# Mutating a nanobody against a Flavobacteriales N-acetyltransferase

The target, an N-acetyltransferase from a Flavobacteriales bacterium: MSDLSRIPMVNDTSSRQFEMEVDGRMAKVEYELNGTKMFLTHAKVPKSLAGKGVGAEIVERVFTFIEENNLKLVPMCSFVTAHLRKHPEWKRIVEKGVEV

The starting nanobody, numbered sequentially along the chain: EVQLVESGGGLVQTGDSLRLSCAASGSTSGIDISAWFRQAPGKQRELVARVTKEGITYYADFAKVRFTISRDTAKQTVYLQMSSLRPEDTAVYYCAVDANGDFYWGQGTQVTVSS

In silico complex, binder last:
């Protein structure tokens, strides 16, 4: 999938999850939002989309959303924590006092 | 699959201490992050504290002085020690864990702090 940039991400606030539909399959990042803190609790990428960069793409878009909306990230899921360790520039949006 | 059971909630007085327990069962070897959240009536659920398998802790501002999260890995149990309880601490307290990329919630235990 060379053009994930054309696929929209939807923030379904009633289900508290970000969604991207890729090739008929749904990638998701679930969250809890309290005040300015967004707790990313679960990242789910269907196995059929593995190796296509969908997981990294949805996480990057969620991080961008967090930054653009003046929120702070609290990672509660190992997928998100792993991404932060690979891309430490994103630690700038992490809630004060949260170590990754 | 992981199952979480909270216990230790109840009705207490302002100033009291209370220890909540969260027993984990099932496929517990993959637990990486353990946490307590709470939800007061009419409010959104909020983090109280979290601890990693390495023992690294994080506390919400309201909890930093009065609450302590800890783990007993032999018992697969995470605790929340609460002291100097106030009426605003009244909420359902939920245990939560990240295990092998899946996130699990307990059923919650009610804590009610009377004046």
């Amino acid at each position: 999938m060379s053009d994930l940039s054309r696929i929209p991400m939807v923030n379904d606030t009633s289900s508290r999850q970000f969604e991207m539909e890729v090739d008929g399959r749904m990638a998701k990042v679930e969250y809890e939002l309290n005040g300015t803190k967004m707790f990313l609790t679960h990242a789910k990428v269907p196995k059929s989309l593995a190796g296509k960069g969908v997981g990294a793409e949805i996480v990057e878009r969620v991080f961008t959303f967090i930054e653009e909306n003046n929120l702070k990230l609290v990672p509660m899921c190992s997928f998100v924590t792993a991404h932060l360790r690979k891309h430490p520039e994103w630690k700038r949006i992490v809630e004060k006092g949260v170590e990754v | 699959e992981v199952q979480l059971v909270e216990s230790g909630g109840g009705l207490v007085q302002t100033g009291d201490s209370l220890r909540l327990s969260c027993a984990a069962s099932g496929s517990t070897s993959g637990i990486d992050i353990s946490a307590w959240f709470r939800q007061a009536p009419g409010k959104q659920r909020e983090l109280v504290a979290r601890v990693t398998k390495e023992g690294i802790t994080y506390y919400a501002d309201f909890a930093k002085v009065r609450f302590t999260i800890s783990r007993d890995t032999a018992k697969q149990t995470v605790y929340l020690q609460m002291s100097s309880l106030r009426p605003e601490d009244t909420a359902v307290y939920y245990c939560a864990v990240d295990a092998n990329g899946d996130f699990y919630w307990g059923q919650g235990t009610q804590v009610t702090v009377s004046s």

All structures and binding effects here come from prediction, with none measured in a laboratory.

## Candidate 1: G101P/D102F/F103L

Does G101P/D102F/F103L gain or lose predicted affinity relative to the starting design?

Result: It loses predicted affinity. In the starting binder's CDR3 loop, Gly101 makes a backbone hydrogen bond to target His42, Asp102 rests against the same histidine, and Phe103 meets Thr41 and Met76. The mutant has no reliable pose. Proline may restrict the loop, but the three mutations cannot be judged separately. The start remains the working design.

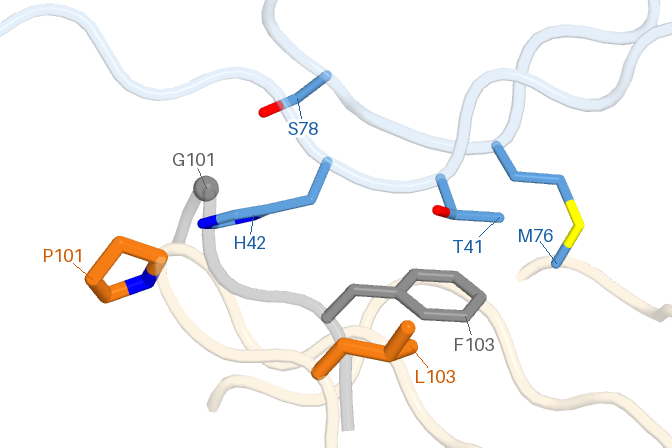
F103L and G101P near target Thr41, His42 and Met76, with old side chains gray, new ones orange and target residues blue. Each close-up shows one of several predicted models, with close polar atoms joined by dashes; the text counts only contacts that most of the models share.

## Candidate 2: R50K/Y58V/D102S

What does R50K/Y58V/D102S do to modelled affinity?

Result: It reduces it, and the mutations are dropped. In the binder's CDR2, Arg50 lies against target Met76 and hydrogen-bonds to the Glu99 backbone, while Tyr58 covers Glu95, Gly97 and Val98. Asp102 contacts target His42. All three replacements are smaller and may fall short of these partners, though the mutant's placement is too uncertain to tell.

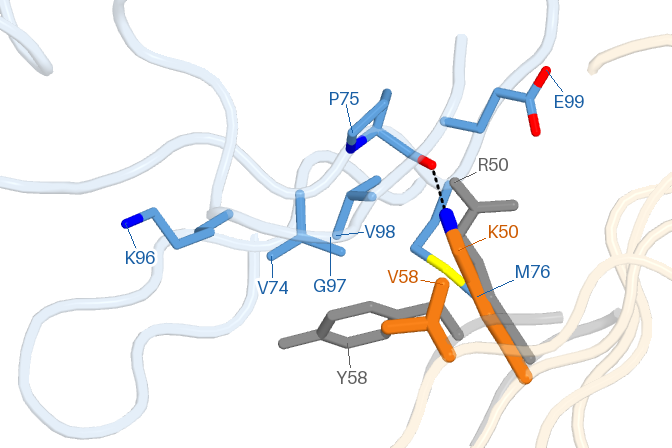
Y58V and R50K beside target Met76, Gly97, Val98 and Glu99.

## Candidate 3: R50H/Y58M/F103Y

Is R50H/Y58M/F103Y a favourable change for predicted binding?

Result: No, it is unfavourable and is set aside. Histidine lacks Arg50's reach toward target Glu99, methionine lacks the ring Tyr58 lays over Val98, and tyrosine adds a hydroxyl where Phe103 meets Thr41 and Met76. Any of these could contribute, and no dependable pose emerges.

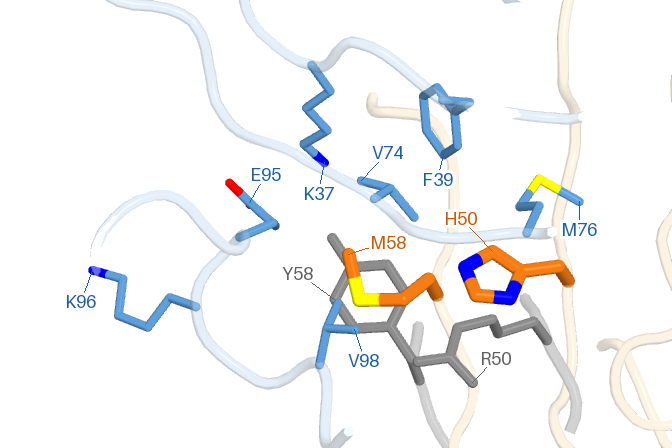
Y58M and R50H near target Phe39, Met76, Glu95 and Val98.

## Candidate 4: I56L/D98T/G101L

Is I56L/D98T/G101L expected to favour or disfavour binding?

Result: It disfavours binding in the model, so the working design stays. Binder Ile56 originally contacts target Glu99, Asp98 sits against Cys77 and hydrogen-bonds to the Ser78 backbone, and Gly101 bonds to His42. The mutant cannot be placed with confidence. Losing Asp98's carboxylate is a plausible cost, but it is not isolated here.

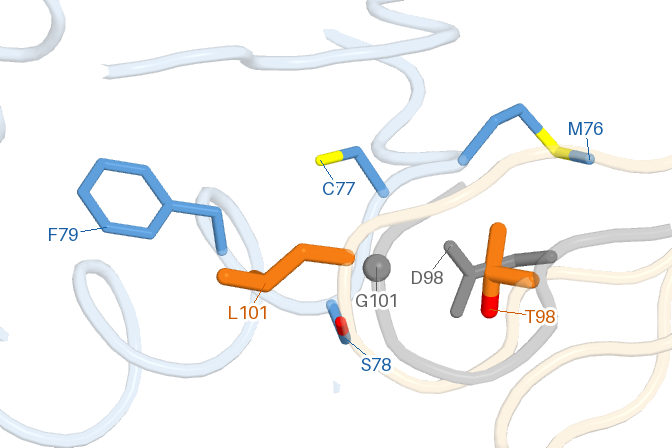
G101L and D98T near target Met76, Cys77 and Ser78.

## Candidate 5: N100G

Does N100G gain or lose predicted affinity against the working design?

Result: Neither, to any clear degree, and it is not kept. Binder Asn100 in CDR3 has no lasting contact with the target. Glycine grazes target Ser78, and neighbouring Gly101 gains a backbone hydrogen bond to that serine. An extra bond in a model need not mean a better design.

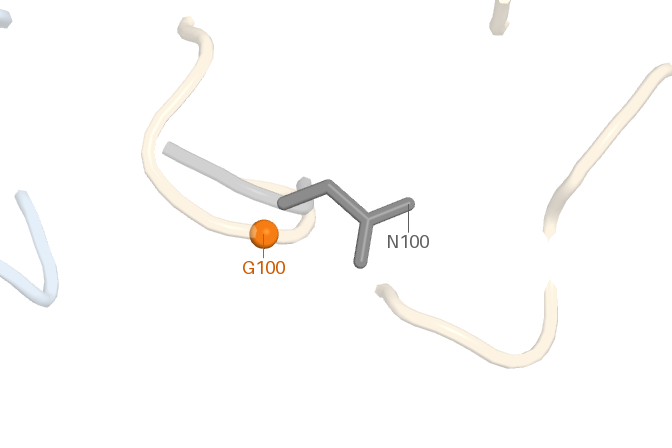
N100G, with no target residue close enough to draw.

## Candidate 6: D32G/N100G/G101E

How does D32G/N100G/G101E affect modelled affinity?

Result: It raises it greatly, and this becomes the working design. In CDR1, binder Asp32 only brushes target Ser78, and its glycine replacement makes no steady contact. Gly100 lightly touches target His42 and Ser78, and Glu101 keeps the backbone bond to His42. Binder Asp102 now sits near the like-charged target Glu30.

These contacts do not explain so large a gain. The glycines might let the loops settle more comfortably. Since N100G alone changes little, the benefit probably involves one or both other mutations, perhaps in concert with it.

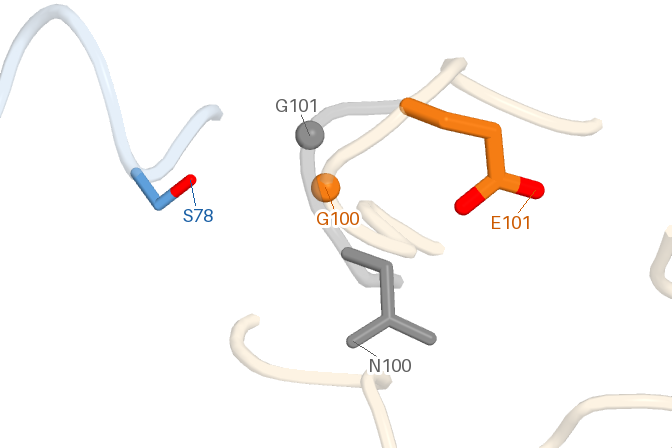
G101E and N100G near target Ser78.

## Candidate 7: E54D

Would E54D count as favourable for predicted binding?

Result: No, it is strongly unfavourable and is discarded. Binder Glu54 in CDR2 has no steady target contact, and aspartate keeps its charge while being one carbon shorter. Yet the mutant has no trustworthy pose. The contacts offer no explanation, so this outcome deserves caution.

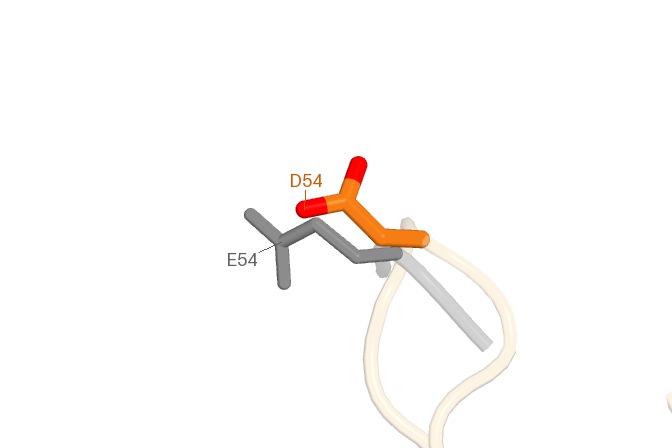
E54D, with no target residue within drawing range.

## Candidate 8: S29F

Does the model suggest that S29F favours or disfavours binding?

Result: It favours predicted binding and joins the working design. Neither serine nor phenylalanine at this CDR1 position steadily touches the target. Elsewhere, binder Arg45 settles against target Glu32 and regains a salt bridge seen in the starting design, while Asp98 gains contact with Ser78.

Binder Glu101 and Asp102 lose their hold on target His42, but Asp102 also escapes its close approach to Glu30, easing a possible repulsion. The benefit seems indirect, perhaps through a change in loop shape or seating.

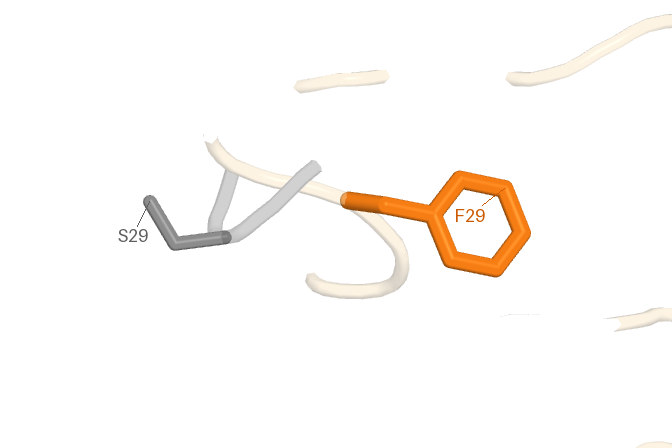
S29F, with no target residue near enough to show.

## Candidate 9: I56N

Is predicted affinity gained or lost with I56N?

Result: It is gained, and Asn56 is carried forward. Both the old and new CDR2 side chains lie against target Glu99, and binder Tyr58 now also reaches target Phe39. A polar amide is plausibly a better neighbour for a charged glutamate than isoleucine's hydrocarbon, even though no new hydrogen bond appears at this position.

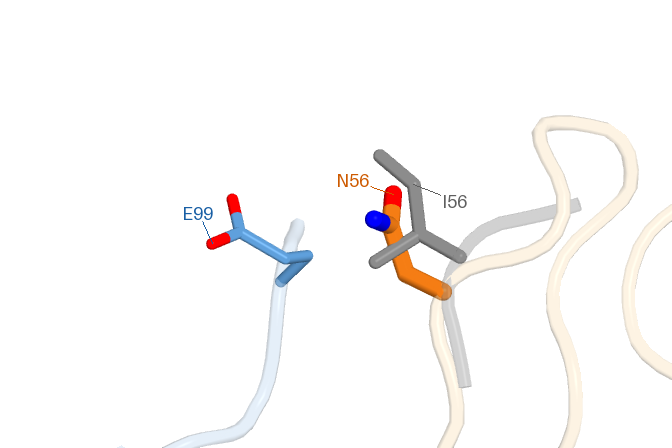
I56N beside target Glu99.

## Candidate 10: R50G

What happens to modelled affinity with R50G?

Result: It falls sharply, so Arg50 stays. In the working design, this arginine hydrogen-bonds to the backbones of target Pro75 and Glu99 while resting against Met76. Glycine has no side chain to do either job, and the pose becomes uncertain. Arginine's length and multiple hydrogen-bond donors seem to matter, consistent with the earlier lysine and histidine combinations.

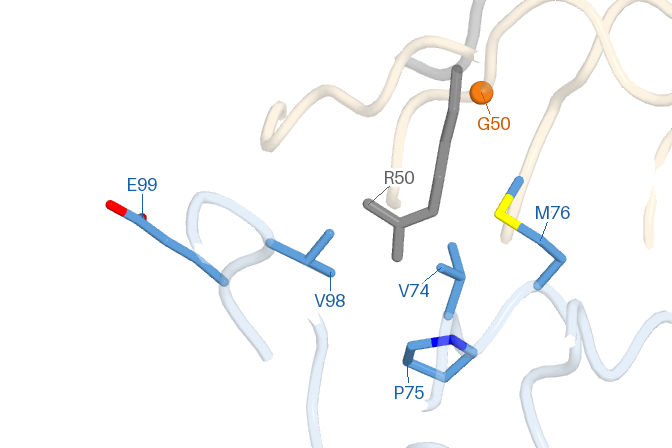
R50G near target Pro75, Met76 and Glu99.

## Candidate 11: I33L

Is I33L predicted to be a favourable change?

Result: No, it is strongly unfavourable, and Ile33 is retained. Leucine at this CDR1 position still touches target Met76, as isoleucine does. However, binder Phe103 loses its own Met76 contact, and Arg50 loses its bond to the Pro75 backbone. The two side chains are equal in size but branch at different carbons, which suggests that exact shape matters in the cluster around this methionine.

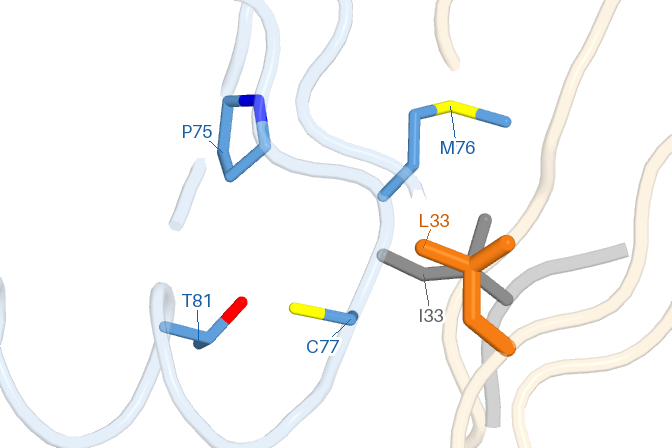
I33L near target Pro75, Met76 and Cys77.

## Candidate 12: D98Y

Should we expect D98Y to favour or disfavour binding?

Result: It strongly disfavours predicted binding and is dropped. Binder Asp98 fits against target Cys77 and hydrogen-bonds to the backbone of Ser78, a helix residue. With tyrosine, the model finds no convincing arrangement. A compact carboxylate is well suited to accepting a backbone hydrogen bond, and tyrosine, like the threonine tried earlier, probably cannot reproduce that geometry.

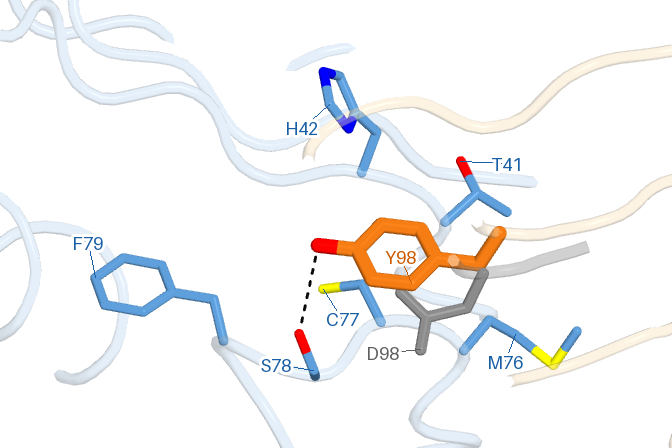
D98Y near target Met76, Cys77 and Ser78.

## Candidate 13: F103L

Does F103L on its own gain or lose predicted affinity?

Result: It loses predicted affinity, so Phe103 stays. The binder's ring spans target Thr41, His42 and Met76, whereas leucine keeps Thr41 and Met76 but misses His42. Binder Tyr58 also loses target Phe39. New hydrogen bonds from binder Asp98 to Ser78 and from Asp102 to His42 do not make up the difference. A broad, nonpolar ring appears to fill this spot better.

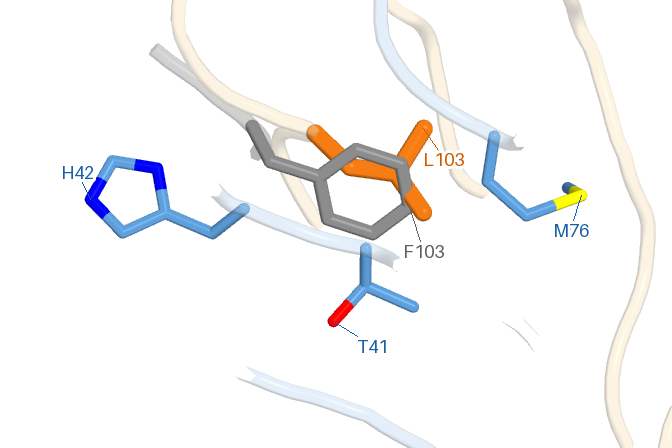
F103L beside target Thr41, His42 and Met76.

## Candidate 14: N56L

What does N56L do to computed affinity?

Result: It reduces it, and Asn56 remains. Leucine still lies against target Glu99, but the contact between binder Tyr58 and target Phe39 disappears. This mirrors I56N. Asparagine outperforms both isoleucine and leucine here, supporting the inference that a polar side chain suits this position.

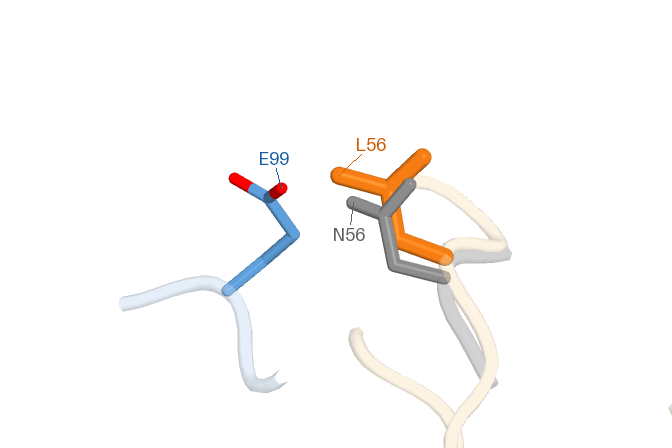
N56L beside target Glu99.

## Candidate 15: Y58N

Is Y58N favourable for modelled binding?

Result: No, it is strongly unfavourable and is not adopted. Binder Tyr58 now hydrogen-bonds to target Lys37 and Glu95 and nestles against Phe39, Glu95 and Val98. The asparagine mutant has no secure pose. Asparagine can form hydrogen bonds but lacks tyrosine's reach and flat surface. The valine and methionine in earlier combinations also lack the ring, and neither offers its hydroxyl.

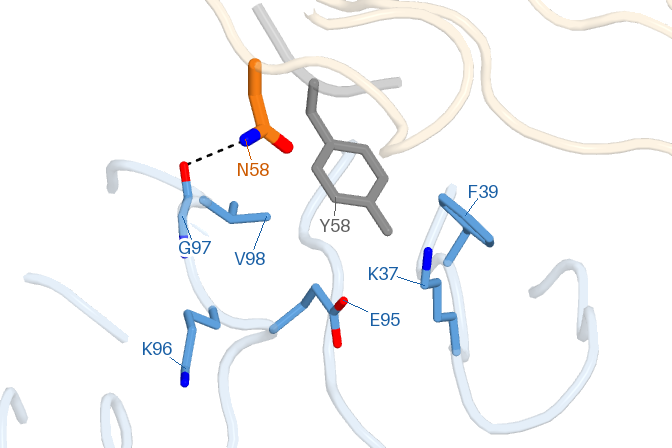
Y58N near target Lys37, Phe39, Glu95 and Val98.

## Candidate 16: T57V/D98I/D102Y

Does T57V/D98I/D102Y favour or disfavour predicted binding?

Result: It disfavours it strongly, leaving the working design unchanged. Binder Thr57 only skims target Gly97, and Asp102 only skims His42, while Asp98 contacts Cys77 and bonds to Ser78. The mutant cannot be reliably positioned. Isoleucine's side chain cannot make that hydrogen bond, so D98I is the natural suspect, though the other mutations may contribute.

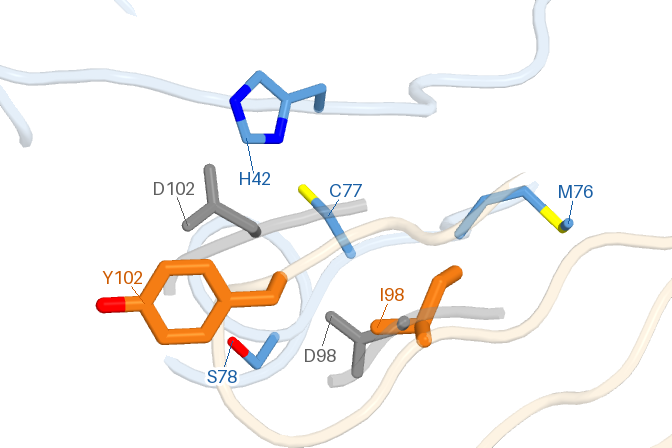
D98I and D102Y near target His42, Cys77 and Ser78.

## Candidate 17: E54D

With Phe29 and Asn56 in the working design, does E54D gain or lose predicted affinity?

Result: Neither, and Glu54 stays. Neither acidic side chain makes steady target contact, although binder Tyr58 loses its contact with target Phe39. The same mutation brought a steep predicted loss in candidate 7. That may reflect the different sequence background or variability in the prediction, so it is weak evidence that glutamate is needed here.

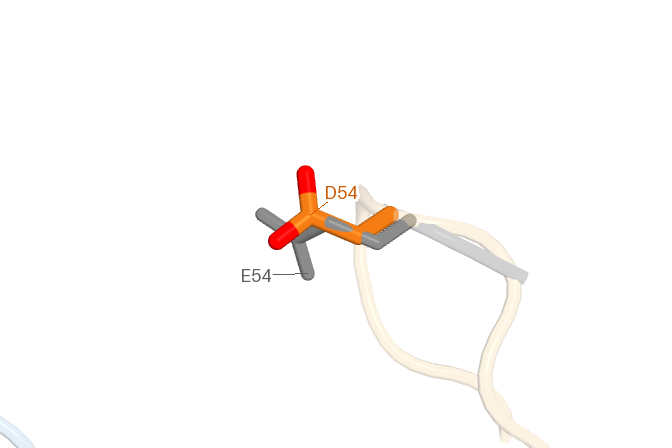
E54D, with no target residue close enough to appear.

## The final design

The best design is candidate 9, carrying S29F/D32G/I56N/N100G/G101E. Its predicted binding is far better than that of the start, and its interface is modelled with confidence.

Final sequence: EVQLVESGGGLVQTGDSLRLSCAASGSTFGIGISAWFRQAPGKQRELVARVTKEGNTYYADFAKVRFTISRDTAKQTVYLQMSSLRPEDTAVYYCAVDAGEDFYWGQGTQVTVSS

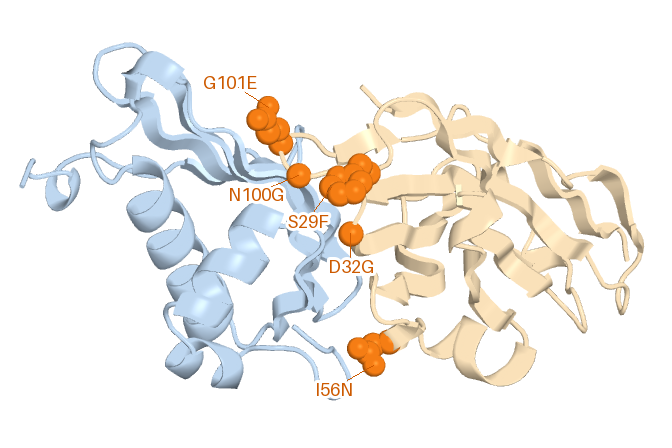
The whole final complex, with the target pale blue, the binder pale orange and side chains that differ from the start as orange spheres.

## What this target wants from a binder

The predictions favour a closely fitted cluster around target Met76, made of binder Ile33, Phe37, Leu47, Arg50 and Phe103. Isoleucine's branching seems to matter at 33, as does an aromatic ring at 103 that also covers target Thr41 and His42.

Around that cluster, they favour precisely placed polar groups. Binder Arg50 reaches the backbones of target Pro75 and Glu99, and the short, acidic Asp98 bonds to the Ser78 backbone. Tyr58 combines ring contacts to target Phe39 and Val98 with hydrogen bonds to Lys37 and Glu95. Next to target Glu99, polar Asn56 is preferred.

The binder's framework contributes too, with Arg45 forming a salt bridge to target Glu32, and Gln44, Arg45 and Leu47 hydrogen-bonding to Leu33 or Asn34, though none of these positions was mutated. Binder Phe29 appears to help indirectly, while Gly32, Gly100 and Glu101 are supported only as a set.

The predictions argue against shrinking binder Arg50 or Tyr58, replacing Asp98 with a bulky or hydrophobic residue, and putting leucine at 33, 56 or 103, even where the swap looks conservative.